Editing a minibinder against endoribonuclease YbeY

The target was endoribonuclease YbeY from the Patescibacteria group: MAKSVNKKNFEILNKTKTNSSIDELVFADVKSAVLGNDYELSLVIVGKNEIRRLNKSYRNVDEATDILSFTVSGKEGEIFLCPEIALKEAPRFGRNYDNFMKFLFIHGLTHLKGFEHSSKMESEEKKTRKKFRV

The starting minibinder was: MIEEVELSPIELEIVERHARRWLRRNKGGSRLKALLKVRRSEEPDGTHFMVLVRTEDGEIVIVRFRLKPQI

Structure prediction before any mutation:
């Protein structure tokens, strides 16, 4: 059975065979800081084949990616995170794996809050990363 | 026309998760018993789902939600 953390409207589900090695309490704190406790969020850890299928099915991009985020409503969303891809990409960003997973999660949360790719979004992301020493 | 779709296991979990949340918010916390039918349509604002569900108390309800990918 996939692992989950049920902290008020936030679930973490691991659909892979390996431990994602994320600090789930920190992730819950970051989610609450960015989206609030009332926002219903699922973070789903997936392998590269599964995230590729989701990317193709919902974005028409037939490629694996490190993260996918979906809004469902203003108070509800899904984030899919692929540790395998994140591990490969982390050095390119000058980050270790643990730090990069947090970096990606904050990025996804900022999208769900309603920001688009812009200097304003980058500013909001940096603010959150500074708060959580990411 | 909305067509019936075959969903992967992870997609089925997405649908179930959102159906349960919708029932909690809109039907007094009724519990999901079964997904009966799932239909999807591609729209400019994302992928729309219409889901026919049976609740534990026997009611049949239509749940609608949208998945909009972020870039």
């Amino acid at each position: 059975m996939a692992k989950s953390v049920n902290k008020k409207n936030f679930e973490i589900l691991n659909k892979t065979k390996t431990n994602s090695s994320i600090d789930e309490l920190v992730f819950a704190d970051v989610k609450s800081a960015v989206l609030g406790n009332d926002y219903e969020l699922s973070l789903v850890i997936v392998g590269k084949n599964e995230i590729r299928r989701l990317n193709k099915s919902y974005r028409n991009v037939d490629e694996a990616t490190d993260i996918l985020s979906f809004t469902v409503s203003g108070k509800e969303g899904e984030i899919f995170l692929c540790p395998e891809i994140a591990l490969k990409e982390a050095p390119r960003f000058g980050r270790n794996y643990d730090n990069f997973m947090k970096f990606l999660f904050i990025h996804g949360l900022t999208h769900l809050k309603g920001f688009e790719h812009s200097s304003k979004m980058e500013s909001e992301e940096k603010k959150t990363r500074k708060k959580f020493r990411v | 026309m909305i067509e019936e779709v075959e969903l992967s296991p992870i997609e089925l979990e997405i649908v179930e998760r959102h159906a349960r949340r919708w029932l909690r918010r809109n039907k007094g916390g009724s519990r999901l018993k079964a997904l009966l039918k799932v239909r999807r349509s591609e729209e400019p604002d994302g992928t729309h789902f219409m889901v026919l569900v049976r609740t534990e108390d026997g009611e049949i309800v239509i749940v609608r939600f949208r998945l909009k990918p972020q870039i």

All structures and binding outcomes here are computed predictions, with no experiment behind them.

Trial 1 made the binder edits P69->L and I71->T. P69, on the third strand, lay against target R59 and F70, while the backbone of the terminal I71 hydrogen-bonded to target H111 and H117. The variant was predicted to bind more strongly, and it became the baseline. L69 added target Y58 and L68 to proline's partners, and binder T71 kept only the H117 bond. Leucine may have filled this largely nonpolar patch better, though neither edit was tried alone.

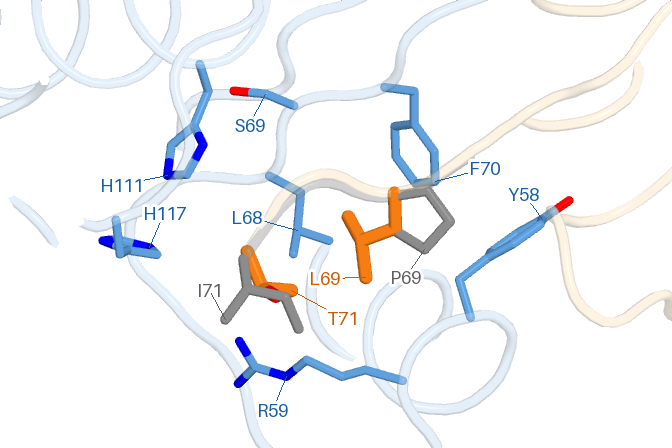
P69->L and I71->T near target Y58, R59, F70 and H117, with old side chains gray, new ones orange and target residues blue. Dashes in these pictures mark polar contacts in a single prediction; only those that persist from model to model count as bonds in the text.

Trial 2 combined E11->M, L67->F and K68->R. The binder's helical E11 hydrogen-bonded to target Y58, L67 rested on target Y58 and F70, and K68 paired its backbone with target T71. Predicted affinity fell sharply, and the baseline stood. R68 preserved the pairing, but M11 moved to target L54 and F67 to target F70, V72 and E78. Both had left Y58, which may explain the loss.

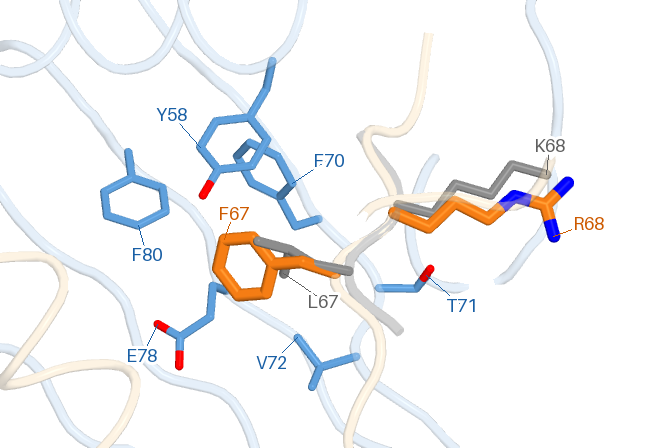
L67->F and K68->R beside target Y58, F70, T71 and V72.

Trial 3 tried E11->K, R17->L and L69->Y. Binder E11 and L69 both touched target Y58, while R17 hydrogen-bonded to target S42 and formed a salt bridge with target E78. For predicted binding, the set was severely detrimental and was dropped. The binder could not be placed reliably, so there were no new contacts to interpret. Reversing one charge, removing another and enlarging an interface residue could each have contributed.

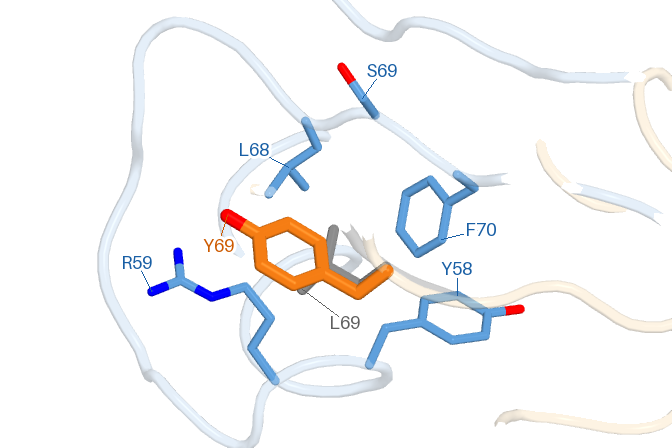
L69->Y among target Y58, R59, L68 and F70.

Trial 4 paired E11->N, at the binder's hydrogen bond to Y58, with H18->D. H18, on the helix, lay against target V72 and hydrogen-bonded to target E76. These edits yielded a much looser binder in the model and were discarded. N11 retained the Y58 bond, but D18 put a negative charge beside target E76 and E78, making repulsion the likeliest cause.

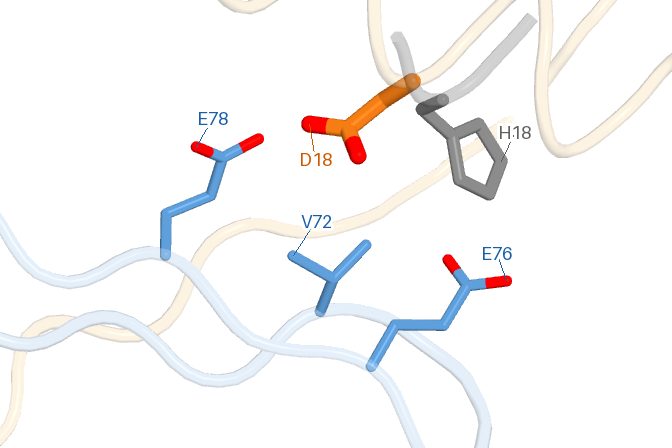
H18->D beside target V72, E76 and E78.

Trial 5 made R25->K, R40->Q and K68->V. Binder R25 formed salt bridges with target E40 and E76, R40 grazed target S57 and Y58, and K68 bonded to target T71 through its backbone. The variant was expected to bind about as strongly as the baseline, which was retained. K25 still reached E40, Q40 had no lasting partner, and V68 kept the strand pairing. A backbone bond needs no particular side chain, which presumably explains the tolerance at 68.

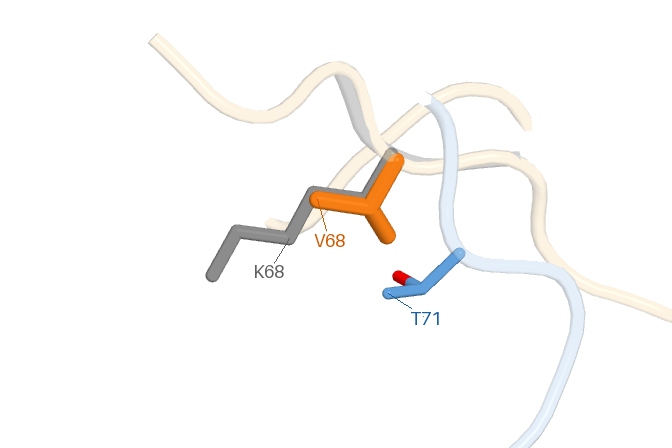
K68->V opposite target T71.

Trial 6 introduced I14->L, N26->E and E42->R. Binder I14 sat against target E78 and F80, whereas N26 and E42 had no persistent hold on the target. Predicted affinity rose, and this became the baseline. L14 kept the same neighbors, E26 stayed uninvolved, and R42 reached from the first strand to hydrogen-bond with target S57, including its backbone. That link or a better leucine fit could account for the gain.

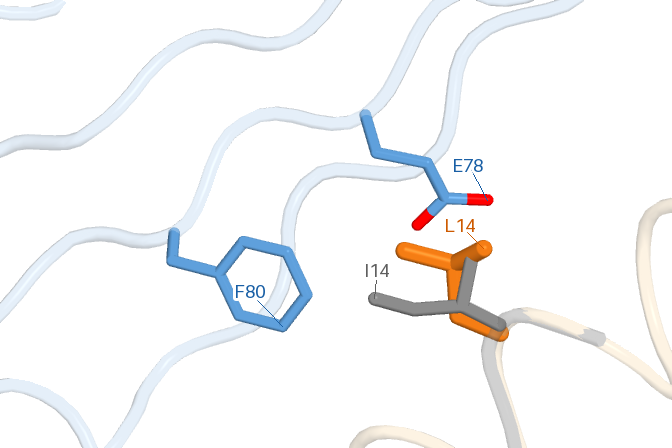
I14->L against target E78 and F80.

Trial 7 tested I10->E, R21->N and Q70->H. Binder I10 touched target K15, E50 and F80; R21 formed salt bridges with target E11, E40, E76 and E78; and Q70 lay along target S69, T71 and H111. The combination was strongly detrimental to modelled binding and was set aside. H70 kept similar contacts. E10 found target R53 but left F80 and approached the like-charged E50, while N21 could offer the acidic cluster only packing and a hydrogen bond to E76. Poorer charge matching probably hurt at both helix positions.

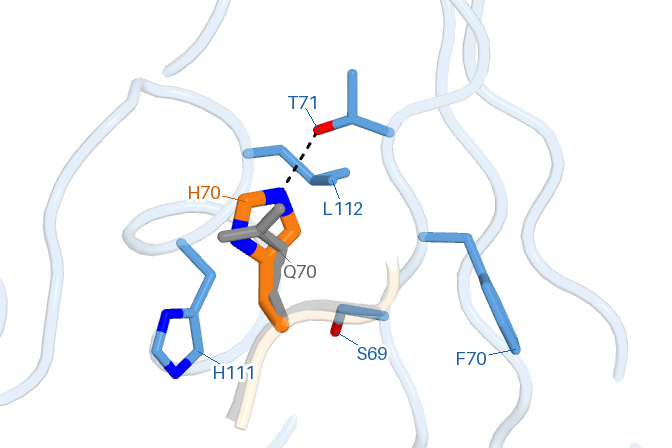
Q70->H near target S69, F70, T71 and H111.

Trial 8 made F65->L and L67->F on the binder's third strand, where F65 covered target V72 and L67 met target Y58 and F70. The pair yielded a far looser predicted binder, leaving the baseline in place. L65 lost steady contact, and F67 again gave up Y58, touching F70 and V72 instead. Exchanging these side chains preserved their combined bulk but apparently put it in the wrong places.

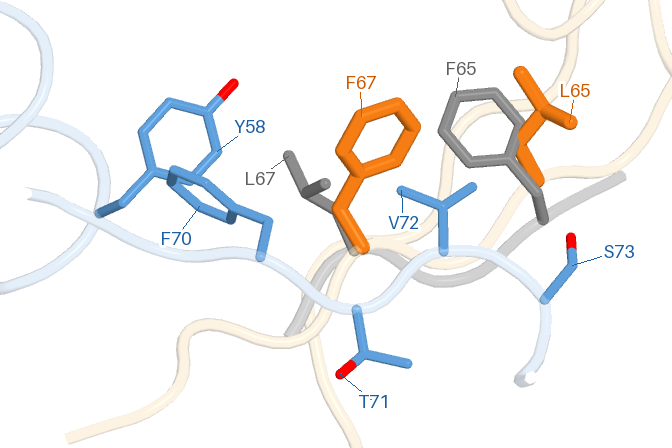
F65->L and L67->F near target Y58, F70 and V72.

Trial 9 brought I2->F, S8->P and Q70->L. Binder I2 and S8 had no stable target partners; Q70 paired its backbone with target S69 and hydrogen-bonded to target T71. The variant was predicted to bind more strongly and took over as the baseline. F2 stayed out of contact, P8 settled against target R53, and L70 lost the T71 bond but kept the pairing and added target L112. Binder E11 also traded its Y58 hydrogen bond for a salt bridge to R53. Extra nonpolar contact plausibly helped, as might proline's stiffening of the loop before the helix.

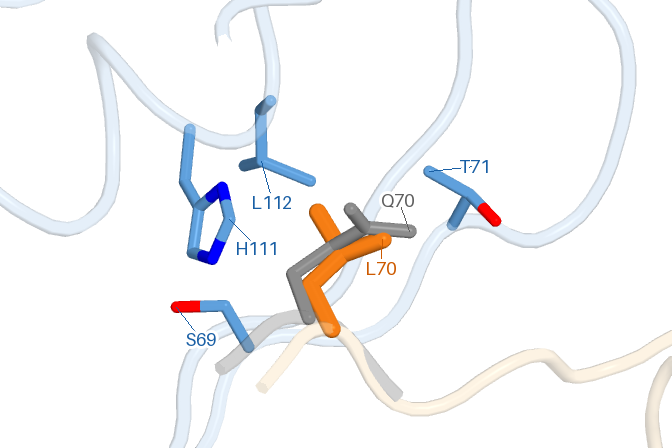
Q70->L beside target S69, T71, H111 and L112.

Trial 10 tried P8->G, F65->V and K68->M, at binder residues that met target R53, V72 and T71, respectively. Predicted affinity dropped, so the edits were not kept. M68 maintained the backbone pairing, but G8 lost R53 and V65 only skimmed target V72 and S73. The two smaller residues probably left too little surface in contact.

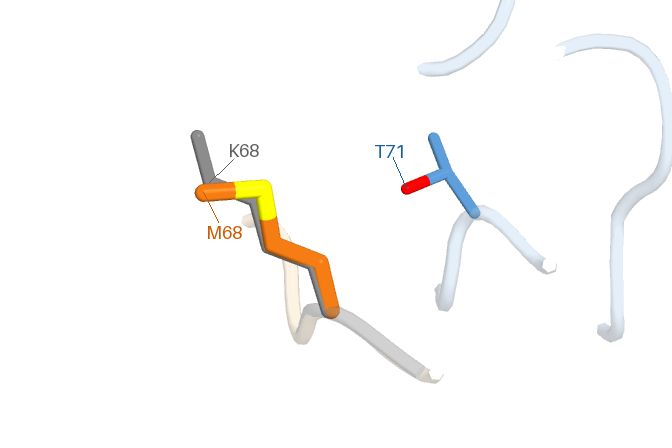
K68->M opposite target T71.

Trial 11 combined L14->A, K68->E and T71->S. Binder L14 leaned on target E78 and F80, K68 paired with the target strand, and the binder's T71 touched target R59 and H117. In predicted binding terms the set was detrimental, and the baseline held. E68 stayed paired, A14 no longer reached F80, and S71 left R59 and moved its backbone bond to target H111. Lost packing at 14 or 71 seems a reasonable explanation.

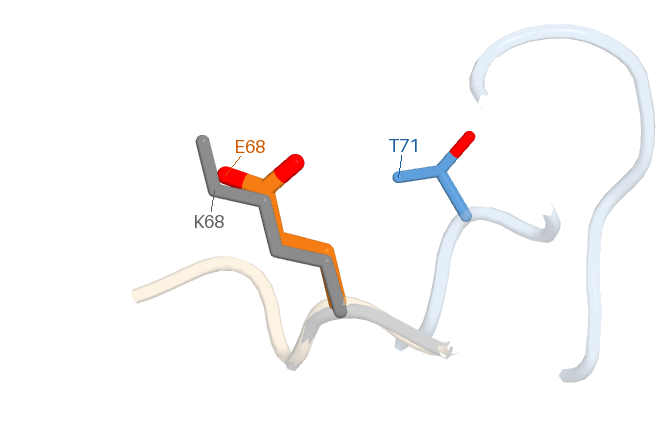
K68->E beside target T71.

Trial 12 made R40->E and M50->Q on the binder's first and second strands, where neither residue held the target steadily. The edits yielded a binder predicted to be about equivalent to the baseline, which remained. Neither new side chain engaged the target, presumably why even a charge reversal mattered so little.

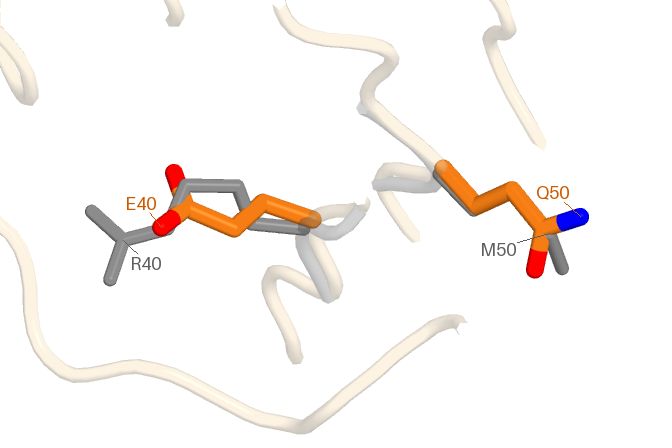
R40->E and M50->Q, with no target residue near enough to draw.

Trial 13 tested R42->N and L69->A. Binder R42 hydrogen-bonded to the backbone of target S57, and L69 sat among target Y58, R59, L68 and F70. The variant was expected to bind about as well, and the baseline was unchanged. N42 lost the bond, while A69 kept all of leucine's partners except L68. Binder E11 and T47 regained interactions with Y58, perhaps compensating. Neither the arginine nor leucine's bulk appeared essential, which tempers the explanations for trials 1 and 6.

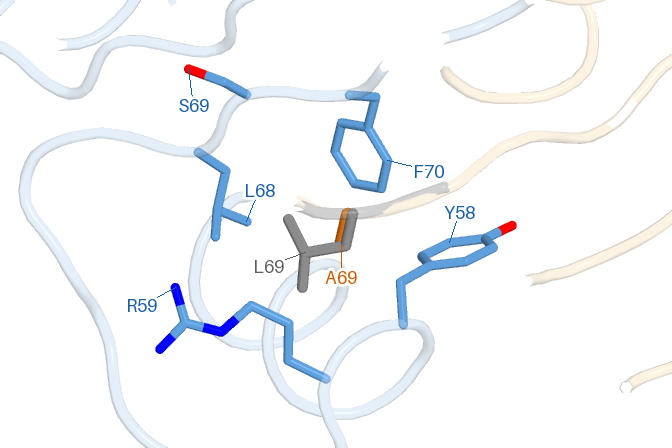
L69->A among target Y58, R59, L68 and F70.

Trial 14 paired E11->P with R17->A. Binder E11 touched target Y58 and bridged to R53, while R17 engaged target L13, S42 and E78. Predicted affinity went down steeply, and the pair was rejected. P11 lay against target K15 and F80 instead, and A17 made only glancing contact. Both salt bridges were gone, and proline may have distorted the helix, since binder P8 and I10 lost contacts too.

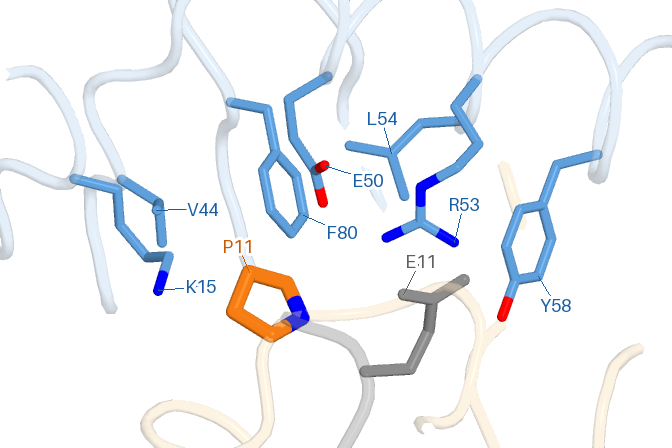
E11->P near target K15, R53, Y58 and F80.

Trial 15 made E11->P, H18->L and L67->V. Binder E11 and L67 both contacted target Y58, and H18 hydrogen-bonded to target E76. The set was highly detrimental to predicted binding and was not carried forward. P11 merely brushed target L54, V67 kept only F70, and L18 lay against target V72, E76 and E78 with no side-chain hydrogen bond. Leaving Y58 and setting a nonpolar group against carboxylates were both plausible costs.

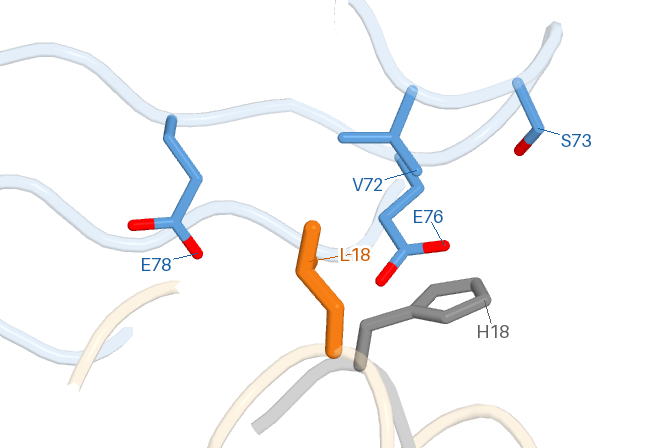
H18->L beside target V72, E76 and E78.

Trial 16 introduced E13->F, R21->F and L69->V. Binder E13 formed a salt bridge with target K15, R21 sat in the acidic cluster, and L69 occupied the Y58 patch. The edits yielded a much looser modelled binder, so the baseline stayed. F13 spread over target L13, K15, V44 and F80, F21 lay on target E40 and E76, and V69 kept the same partners alanine had. The added aromatic packing apparently could not replace the lost salt bridges.

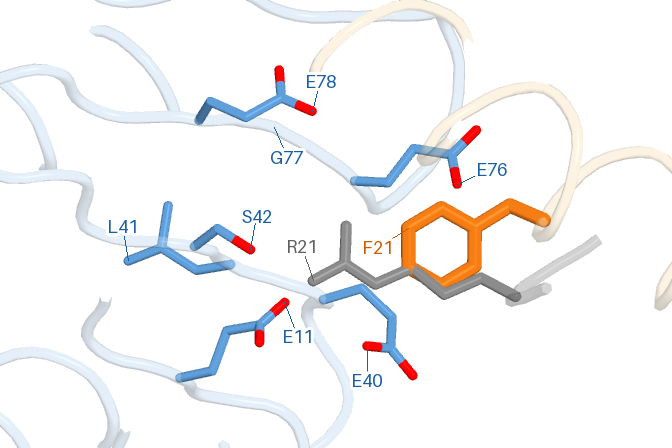
R21->F near target E11, E40, E76 and E78.

Trial 17 tried P8->M, F65->Y and L69->M, at the binder's contacts with target R53, V72 and the Y58 patch. The variant was predicted to bind less strongly and was dropped. All the new residues kept their predecessors' partners, and M8 added target L54. Binder E11 and R21 lost salt bridges to target R53 and E40, respectively, but the local contacts did not explain the decline.

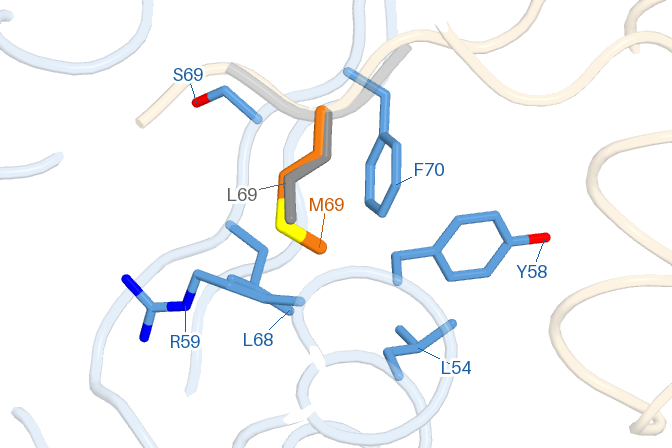
L69->M among target Y58, R59, L68 and F70.

Trial 18 combined E13->Q, L14->N and L69->W. Binder E13 paired with target K15, L14 touched target E78 and F80, and L69 lay beside target Y58. Predicted affinity fell a long way, and the baseline survived. Q13 held K15 by a hydrogen bond only, N14 bonded to E78 but left F80, and W69 lost Y58. A weaker charge interaction, lost nonpolar contact and an oversized ring may all have contributed.

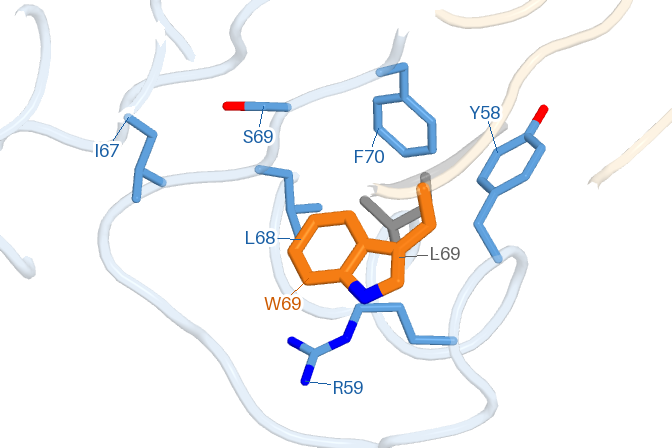
L69->W near target Y58, R59, L68 and F70.

The best design was the baseline from trial 9, predicted to bind far better than the start through a confidently modelled interface. It carried I2->F, S8->P, I14->L, N26->E, E42->R, P69->L, Q70->L and I71->T.

Its sequence was: MFEEVELPPIELELVERHARRWLRREKGGSRLKALLKVRRSREPDGTHFMVLVRTEDGEIVIVRFRLKLLT

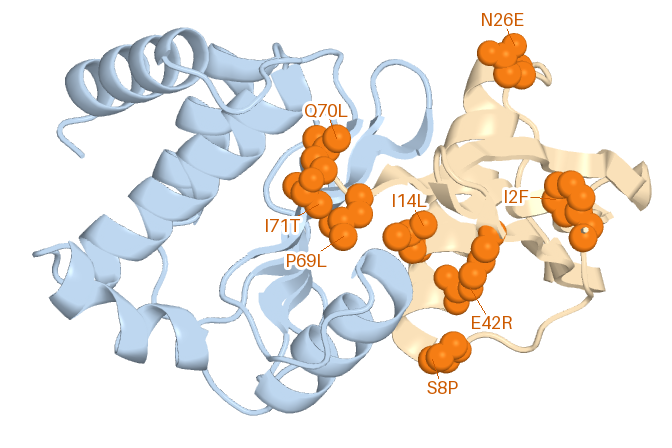
The final complex, with the target pale blue, the binder pale orange and side chains differing from the start as orange spheres.

Although edits always came in groups, the predictions favored a consistent pattern. On the binder's helix, they favored R17 and R21 facing the target's acidic surface around E40, E76 and E78, the hydrogen-bonding H18 beside them, and a positive residue at 25. Toward the helix start, they favored P8 against target R53, aliphatic residues at 10 and 14 over target F80, and glutamates at 11 and 13 for target R53 and K15.

Along the binder's third strand and tail, they favored backbone pairing with target S69 and T71, F65 over target V72, L67 against target Y58 and F70, a modest nonpolar residue such as leucine or alanine at 69, and L70 reaching target L112. Binder positions 40, 42, 50 and 68 seemed more forgiving. The changes to avoid, on these predictions, were acids facing target acids, removal of the helix arginines at 17 and 21, proline at 11, smaller residues at 14 or 65, and aromatic rings at 67 or 69.